A glutamate sits midway along the helix that dominates this site, with acidic and greasy side chains as its close neighbors. Any partner has to deal with both characters at once. The target is UPF0125 protein F4219_06165 from a Gammaproteobacteria bacterium, and the binder is a nanobody, a single antibody domain that reaches its target mainly through three variable loops, CDR1 to CDR3.

Target sequence: MRVNVVYAVVGQAWEVDLECPTGTRVIEAVELALEENEFKEVELKGEETFAVWNEVVRRSHVLQDGDRLEILRDLVVSPMERRRMYAKLNKPDPD

Starting nanobody: QVQLVESGGGLVQAGGSLRLSCAASGSSSPPLSLGWYRQAPGKQREVVATSVTPLITKYADSVKGRFTISRDNDKNTVDLQMNNLKPEDTADYYCRARPLDDDFSSEVYWGQGTQVTVSS

Predicted structure:
């Protein structure tokens, strides 16, 4: 199963392609990505938003073949768009 | 909190083999991603092999086919079998654990390291 992982901050992004087993979750794919040379300088702070194809997902979300997983920090999502994303997950905005 | 103790390092001639072992002690929850890293003098620390789960493993390109990571859940250990060793494999080898919880922010645990020297 192939997954593309992107870590993005304002003005900079890192990207890696992973080969991982079917049934791999976001939490596991992020750990694999952090081990890649492309992500050597990446250090997560615990405040990041995870999205698949521009929709916010939980860390327990199971990935599909060809998914693009985005790890977002410091990027602006409008307050209205953020509220819509969390409403789809039946969860309040984390802050 | 997790404590990690490495063993198995030493001096070996090129072409030889060593087996490193890492024992993890402390809380058994949540599950751990366990891995081996190395740092040669004057170089950055680099990943050698990771066992994210017992079924999800990954190797650095430079060690594929020569090194094998394995886990023993009953002993709570992760081992690195190193075959066909080269002088370039000379480094301090570190065990690393990261809990697979929903917070990646700060809970990476390191062992104190074990020295591997490969002479030509």
């Amino acid at each position: 199963m192939r997954v593309n992982v992107v870590y993005a901050v304002v003005g900079q992004a890192w990207e890696v392609d992973l080969e991982c087993p079917t049934g791999t979750r976001v939490i596991e794919a992020v750990e694999l990505a952090l081990e890649e040379n492309e992500f050597k300088e990446v250090e997560l702070k615990g405040e990041e938003t995870f999205a698949v194809w521009n929709e916010v997902v939980r860390r327990s979300h199971v990935l599909q073949d060809g998914d693009r997983l985005e790890i977002l920090r410091d990027l602006v999502v409008s307050p209205m768009e953020r509220r819509r994303m969390y409403a789809k997950l039946n969860k309040p905005d984390p802050d | 909190q997790v404590q990690l103790v490495e063993s198995g390092g030493g001096l070996v001639q090129a072409g030889g083999s060593l087996r490193l072992s890492c024992a993890a002690s402390g809380s058994s929850s949540p599950p751990l991603s366990l891995g081996w890293y190395r740092q040669a003098p004057g170089k950055q620390r680099e990943v050698v092999a990771t066992s994210v789960t017992p079924l999800i493993t990954k190797y650095a390109d430079s060690v594929k086919g020569r090194f094998t990571i394995s886990r023993d859940n009953d002993k709570n250990t992760v081992d690195l079998q190193m075959n066909n060793l080269k002088p370039e494999d000379t480094a301090d080898y570190y065990c690393r654990a990261r809990p697979l919880d929903d917070d990646f922010s700060s809970e990476v645990y390191w062992g104190q390291g074990t020295q591997v020297t490969v002479s030509s």

Structures and binding outcomes alike were computed, not measured. Residues are numbered sequentially along each chain, not by an antibody scheme.

The glutamate is Glu31. Its helix also carries Glu28 and Glu35, interleaved with Ile27, Val30, Leu32 and Leu34. Nearby lie a strand with Phe50 and loops with Pro21, Thr24, Leu44, Gly46 and Arg59. The starting nanobody, the first reference, had no reliably predicted placement on this surface, so its contacts could not be read.

## Variant 1: serine 105 to valine

This swap, late in CDR3, replaced a small polar side chain with a greasy, branched one. What Ser105 touched was unknown. The variant was a poorer predicted binder, so serine stayed. It too lacked a dependable placement, and no contact explains the result.

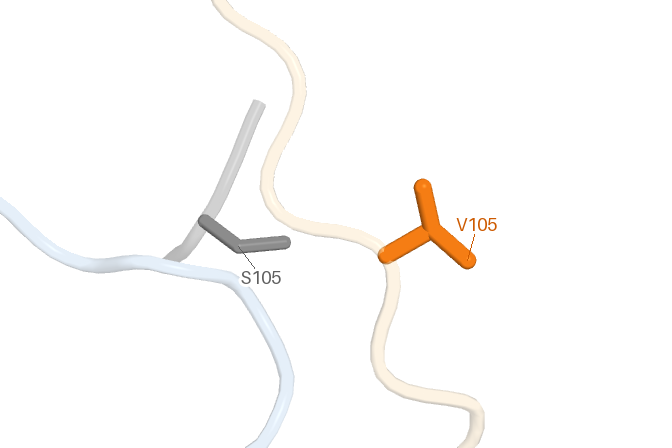
Serine 105 to valine, with the old side chain gray, the new one orange and target residues blue, though none is close enough to be drawn. These views use one predicted model apiece and draw its polar contacts as dashes; a bond that most other predictions lack is treated as absent in the text.

## Variant 2: isoleucine 56 to leucine

Position 56 lies in CDR2. The swap kept the side chain greasy and the same size, moving only its branch point. The contacts of Ile56 were still unresolved. The variant ranked worse in the predictions, and isoleucine was retained. With no trustworthy pose before or after, shape is a possible reason but not a demonstrated one.

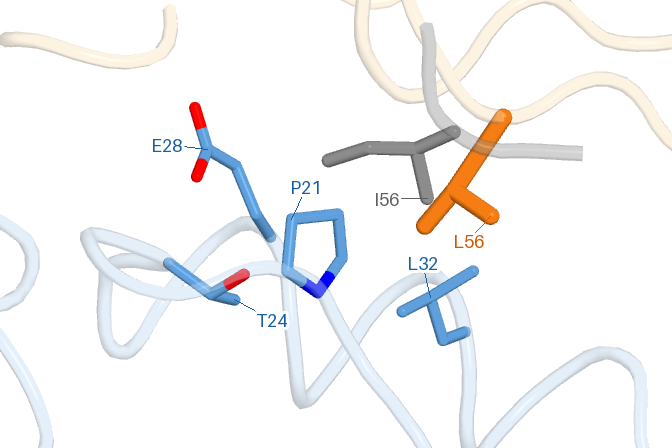
Isoleucine 56 to leucine, shown with target residues Pro21, Thr24, Glu28 and Leu32.

## Variant 3: phenylalanine 104 to leucine

Here a CDR3 aromatic ring gave way to a smaller, still greasy side chain, again from a position whose contacts were unknown. The modelled interface was essentially unchanged, and the reference kept Phe104. As neither placement was reliable, this near-tie says little about what the site prefers.

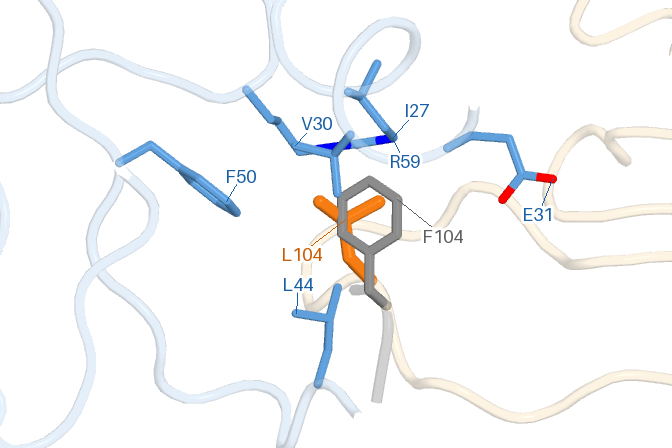
Phenylalanine 104 to leucine, shown with target residues Ile27, Val30, Glu31, Leu44, Phe50 and Arg59.

## Variant 4: arginine 96 to histidine

Arg96 opens CDR3 with a full positive charge; histidine is shorter and mostly uncharged at neutral pH. No contact could be assigned to the arginine. The predicted interface deteriorated, and Arg96 stayed. Weaker attraction to an acidic target surface would fit, but without a settled pose that remains a guess.

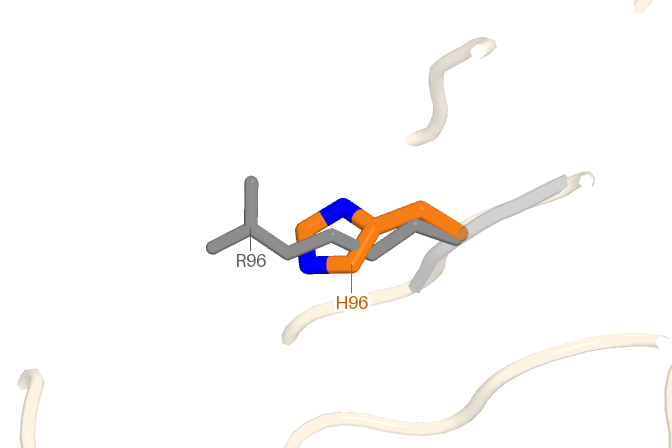
Arginine 96 to histidine, with no target residue close enough to be drawn.

## Variant 5: proline 54 to glutamine

Pro54 sat in CDR2, its contacts also unknown. The swap exchanged a rigid ring for a flexible, polar side chain. The variant was a far better predicted binder and became the new reference. It also had a placement clear enough to read, yet Gln54 itself made no lasting contact with the target. Relief of proline's rigidity in the loop may have helped, though the contacts do not show it.

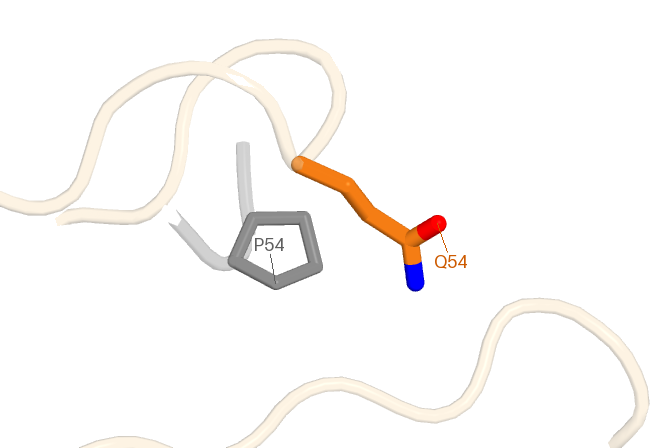
Proline 54 to glutamine, with no target residue close enough to be drawn.

## Variant 6: isoleucine 56 to glycine, aspartate 101 to histidine

In the new reference, Ile56 lay against the target's Pro21, Thr24, Glu28 and Leu32, while Asp101 in CDR3 had no lasting contact. Together, the swaps removed one side chain and replaced an acid with a ring. The modelled interface deteriorated greatly, and both were rejected. The reliable placement was gone. Glycine cannot supply isoleucine's greasy surface, a likely contributor, but the pair leaves the blame unassigned.

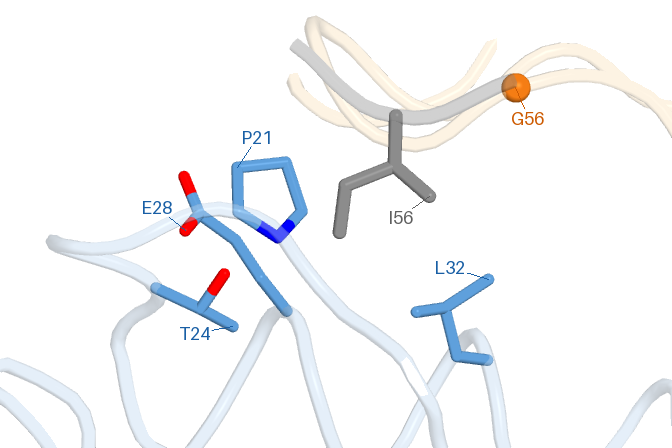
Isoleucine 56 to glycine, shown with target residues Pro21, Thr24, Glu28 and Leu32.

## Variant 7: aspartate 103 to glutamate, phenylalanine 104 to glutamine

Asp103 rested against Gly46 of the target. Its neighbor Phe104 was buried among Ile27, Val30, Glu31, Leu34, Leu44 and Phe50. One swap lengthened an acid; the other turned an aromatic ring into a polar amide. The variant ranked far worse in the predictions, and the reference was unchanged. No dependable pose remained. A polar side chain probably suits that greasy pocket poorly, although the longer acid may have contributed.

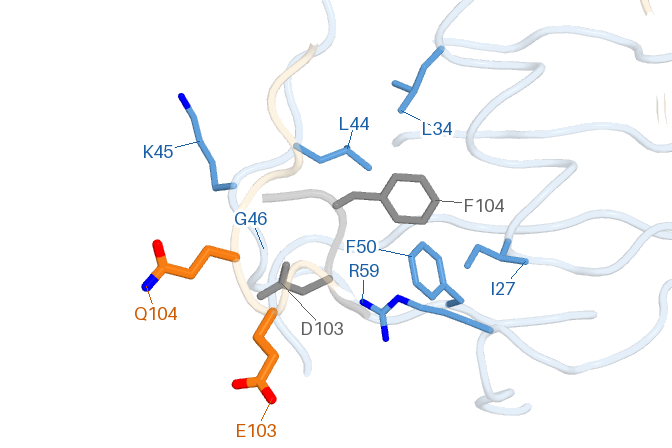
Aspartate 103 to glutamate and phenylalanine 104 to glutamine, shown with target residues Ile27, Leu34, Leu44, Lys45, Gly46, Phe50 and Arg59.

## Variant 8: leucine 100 to isoleucine, phenylalanine 104 to tyrosine

Leu100 made only marginal contact with the target's Ile27, whereas Phe104 filled the pocket just described. The second swap kept the ring and added a hydroxyl. This was a much poorer predicted binder, and neither swap was kept. Tyr104 still met Val30 and Leu44 and now reached Arg59, but lost Ile27, Glu31, Leu34 and Phe50. Ile100 touched nothing consistently. The binder's Ser106 gained hydrogen bonds to Leu44 and contact with Glu43, without rescuing the prediction. The hydroxyl's polarity may have disfavored the deep greasy position.

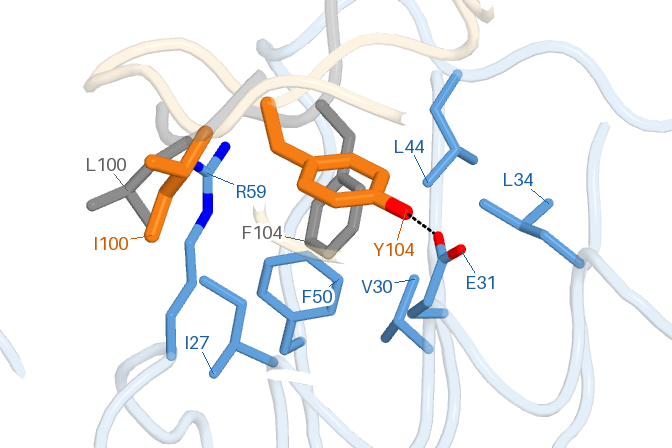
Leucine 100 to isoleucine and phenylalanine 104 to tyrosine, shown with target residues Ile27, Val30, Glu31, Leu34, Leu44, Phe50 and Arg59.

## Variant 9: threonine 50 to alanine

Thr50, at the start of CDR2, touched the target's Glu35 and hydrogen-bonded to it. Alanine is smaller and has no hydroxyl. The modelled interface was far worse, and threonine stayed. No reliable placement survived. Since this was a single swap, the loss belongs to position 50, plausibly because alanine cannot make that hydrogen bond.

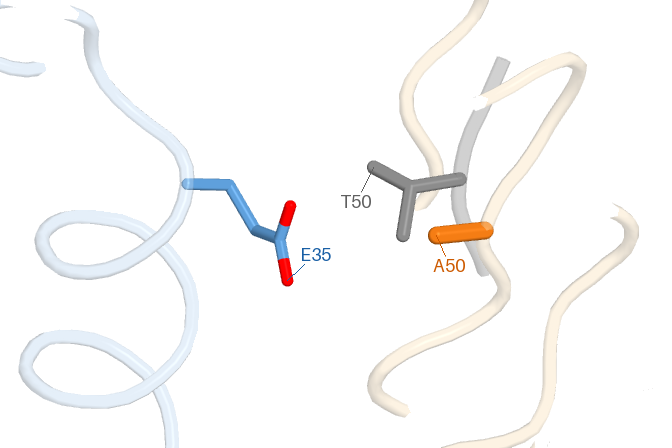
Threonine 50 to alanine, shown with target residue Glu35.

## Variant 10: leucine 55 to glutamate, aspartate 103 to isoleucine

Leu55 in CDR2 lightly grazed Pro21, Gly23, Thr24 and Glu28 of the target, and Asp103 lay on Gly46. The pair added a negative charge at one site and removed one at the other. In the predictions it ranked far lower, so the reference stood. The pose could no longer be trusted. Repulsion between a new glutamate and the target's Glu28 is one possible cause, but the two swaps cannot be separated.

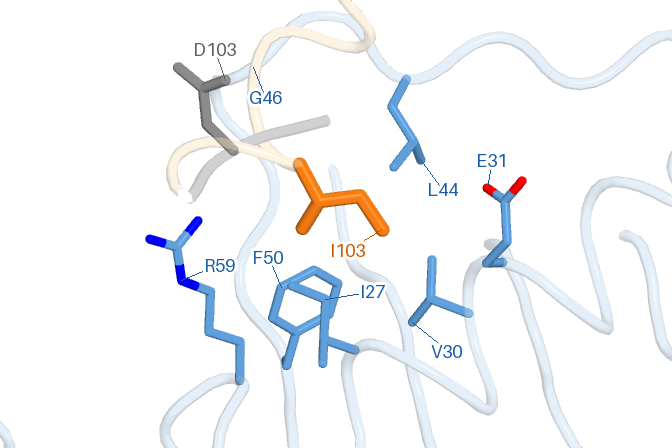
Aspartate 103 to isoleucine, shown with target residues Ile27, Val30, Glu31, Leu44, Gly46, Phe50 and Arg59.

## Variant 11: threonine 50 to tyrosine, serine 105 to glycine

Thr50 still held its hydrogen bond to Glu35, and Ser105 made slight contact with Leu44, Lys45 and Gly46. The modelled interface improved, and both swaps were carried forward. Tyr50 lay against the target's Leu32 and Glu35, while Gly105 kept the same faint contacts as serine. Elsewhere, the binder's Tyr37 gained a hydrogen bond to Glu35, and Lys58 traded a salt bridge with Glu36 for contact with the target's Leu32. Tyrosine's larger surface is the likelier source of the gain, though the swaps came together.

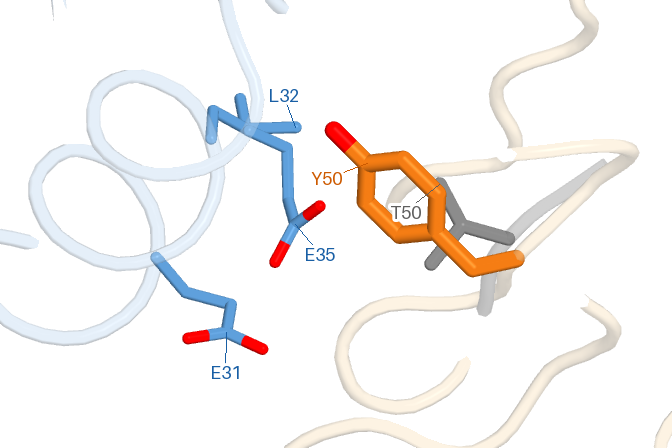
Threonine 50 to tyrosine, shown with target residues Glu31, Leu32 and Glu35.

## Variant 12: leucine 55 to glycine, lysine 58 to arginine

In this reference Leu55 rested on Pro21 and Thr24, and Lys58, at the end of CDR2, on the target's Leu32. One swap removed a greasy side chain; the other exchanged one positive charge for another. The result was a better predicted binder and the new reference. Gly55 had no lasting contact, but Arg58 stayed against Leu32 and its side chain hydrogen-bonded to the backbone of Glu19. Gln54 now met Glu28, and Ile56 regained Thr24. Arginine's greater hydrogen-bonding capacity may explain part of the gain; glycine's share is unknown.

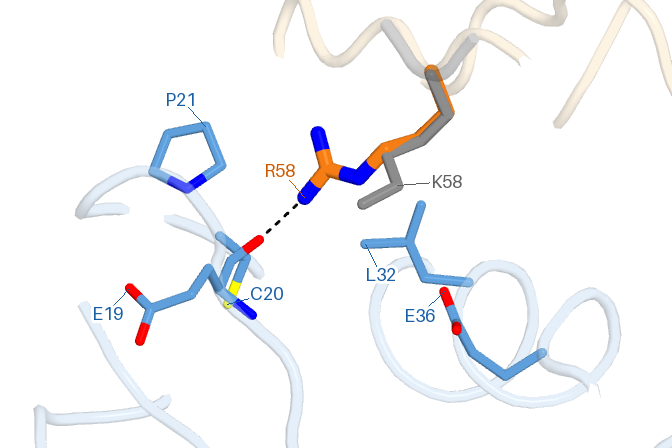
Lysine 58 to arginine, shown with target residues Glu19, Cys20, Pro21, Leu32 and Glu36.

## Variant 13: isoleucine 56 to glutamine

Ile56 was again in contact with Pro21, Thr24, Glu28 and the target's Leu32. The swap kept a side chain of useful length but made its end polar. The variant ranked far worse in the predictions, and isoleucine remained. Gln56 kept most of those contacts and hydrogen-bonded to Thr24, while Tyr37 lost its packing against Glu35 and Thr53 its packing against Glu28. A polar amide probably sits less well on the greasy parts of this patch, although the contacts alone do not account for so large a drop.

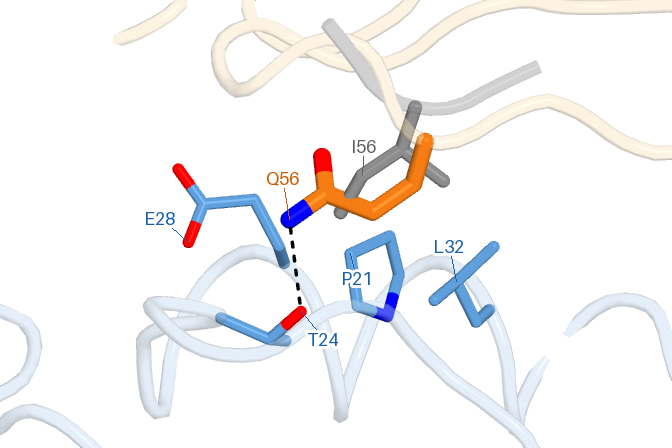
Isoleucine 56 to glutamine, shown with target residues Pro21, Thr24, Glu28 and Leu32.

## Variant 14: tyrosine 50 to arginine

Tyr50 lay against the target's Leu32 and Glu35. The swap replaced its ring with a long, positively charged chain. The modelled interface held level, and the reference kept tyrosine. Arg50 touched the same two residues and its side chain added a hydrogen bond to the backbone of Glu31. A positive charge is plausibly welcome beside these glutamates, offsetting the lost ring.

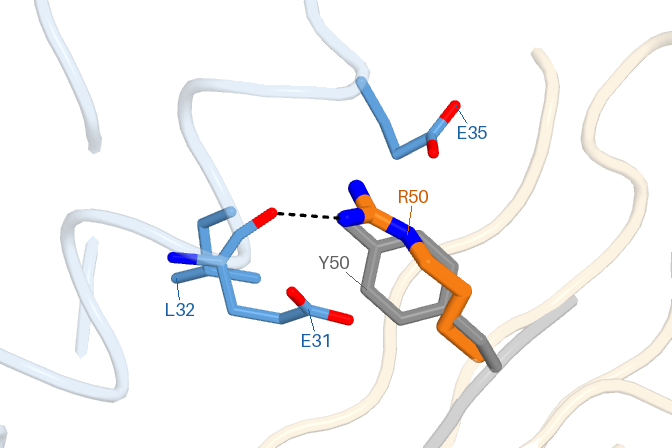
Tyrosine 50 to arginine, shown with target residues Glu31, Leu32 and Glu35.

## Variant 15: threonine 53 to proline, aspartate 101 to asparagine

Thr53, in CDR2, hydrogen-bonded to the target's Glu28 and lay against it; Asp101 only skimmed Arg59. The modelled interface deteriorated sharply, and both original residues were kept. The binder shifted on the target, and neither new side chain made lasting contact. Ser33 exchanged its hydrogen bond to Glu31 for one to Glu35. Proline's side chain cannot hydrogen-bond to Glu28 as threonine's did, a likely part of the loss, but the paired swap leaves this open.

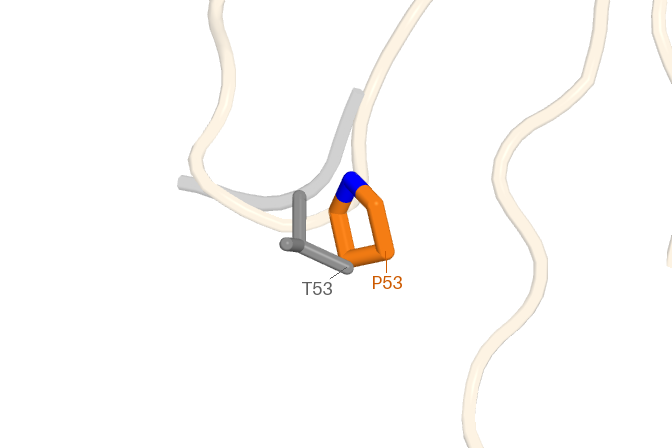
Threonine 53 to proline, with no target residue close enough to be drawn.

## Variant 16: tyrosine 50 to threonine

This swap took the position back to its starting residue, now within the improved reference, where Tyr50 met Leu32 and Glu35. It was a poorer predicted binder, so tyrosine stayed. Thr50 recovered its hydrogen bond to Glu35 but lost contact with Leu32. Arg58 gave up its bond to the Glu19 backbone for a salt bridge with Glu36. The smaller side chain probably covers too little of the helix.

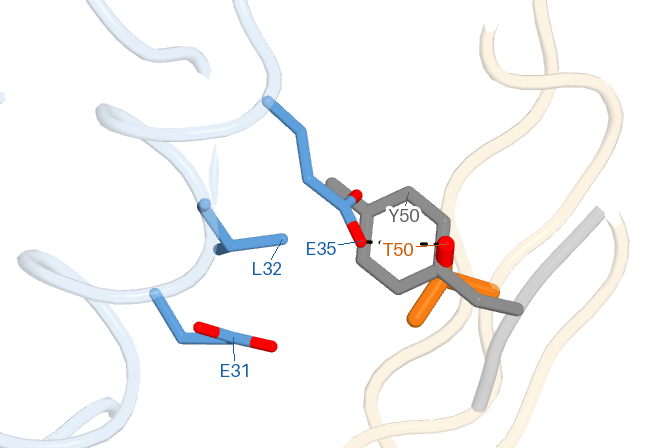
Tyrosine 50 to threonine, shown with target residues Glu31, Leu32 and Glu35.

## Variant 17: tyrosine 50 to histidine, phenylalanine 104 to methionine

Tyr50 had the contacts just described, and Phe104 still filled its pocket of Ile27, Val30, Glu31, Leu34, Leu44 and Phe50. The swaps brought a smaller ring and a flexible, greasy chain. The variant ranked far worse in the predictions, leaving the reference intact. No reliable pose was left to interpret. Losing the aromatic ring at 104 may have mattered, but histidine's part cannot be excluded.

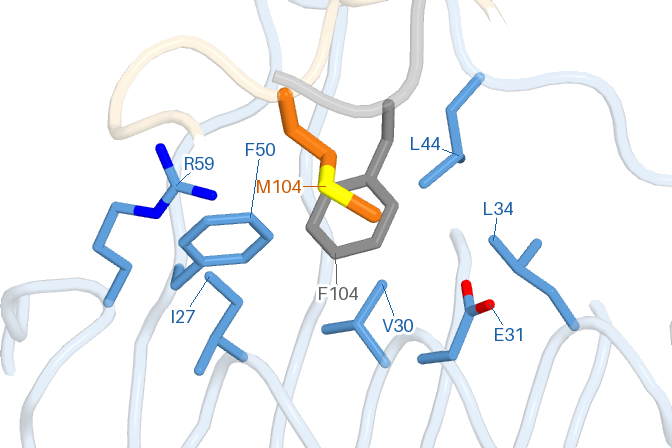
Phenylalanine 104 to methionine, shown with target residues Ile27, Val30, Glu31, Leu34, Leu44, Phe50 and Arg59.

## Variant 18: aspartate 102 to glutamate, serine 106 to isoleucine

Asp102 hydrogen-bonded to the target's Arg59 through its own backbone, and Ser106 had no lasting contact. One swap lengthened an acid; the other added greasy bulk. The modelled interface was worse, and neither swap was adopted. Glu102 kept the backbone bond, and Ile106 gained contact with Leu44 and Lys45. Yet Leu100 lost its backbone bond to Arg59, and Asp103 its contact with Gly46. The added bulk may have disturbed neighboring contacts.

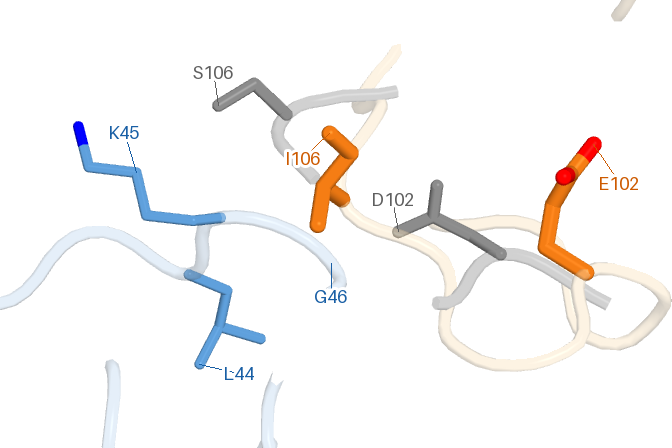
Aspartate 102 to glutamate and serine 106 to isoleucine, shown with target residues Leu44, Lys45 and Gly46.

## The final design

The best design overall was variant 12, which carried glutamine 54, tyrosine 50, glycine 105, glycine 55 and arginine 58. It ranked far better than the starting nanobody, with a confidently predicted interface.

Final nanobody: QVQLVESGGGLVQAGGSLRLSCAASGSSSPPLSLGWYRQAPGKQREVVAYSVTQGITRYADSVKGRFTISRDNDKNTVDLQMNNLKPEDTADYYCRARPLDDDFGSEVYWGQGTQVTVSS

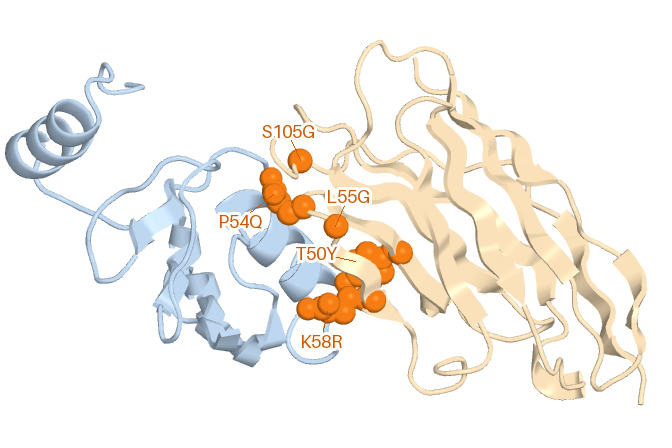
The whole final complex, with the target pale blue, the binder pale orange and the side chains that differ from the start shown as orange spheres.

## What this target wants from a binder

The predictions favor a greasy anchor at each end of the site. At 104, phenylalanine fills the pocket around Ile27, Leu34, Leu44 and Phe50. Glutamine, tyrosine and methionine all accompanied large losses there, though always beside a second swap; leucine's near-tie came before any pose was reliable. At 56, isoleucine suits the patch formed by Pro21, Thr24, Glu28 and Leu32. Glutamine alone was far worse, and leucine was worse in the unplaced starting design.

Between these anchors, the acidic helix favors positive charge and hydrogen bonding. In the final model Arg96 forms salt bridges with Glu31 and Glu35, and Arg98 with Glu31; position 98 was never varied. Thr53 and Ser33 hydrogen-bond to Glu28 and Glu31. Position 50 favors reach: tyrosine and arginine were about equal, threonine was worse, and alanine failed badly in an earlier reference. At 58, arginine looks suitable, though its gain was shared with glycine 55.

The predictions advise against proline at 54, where glutamine brought the largest gain, and caution against polar replacements at 56 and 104. They also urge care with Asp103, whose replacements fared badly only in pairs, and with added bulk at 105 and 106, where the evidence is thinner.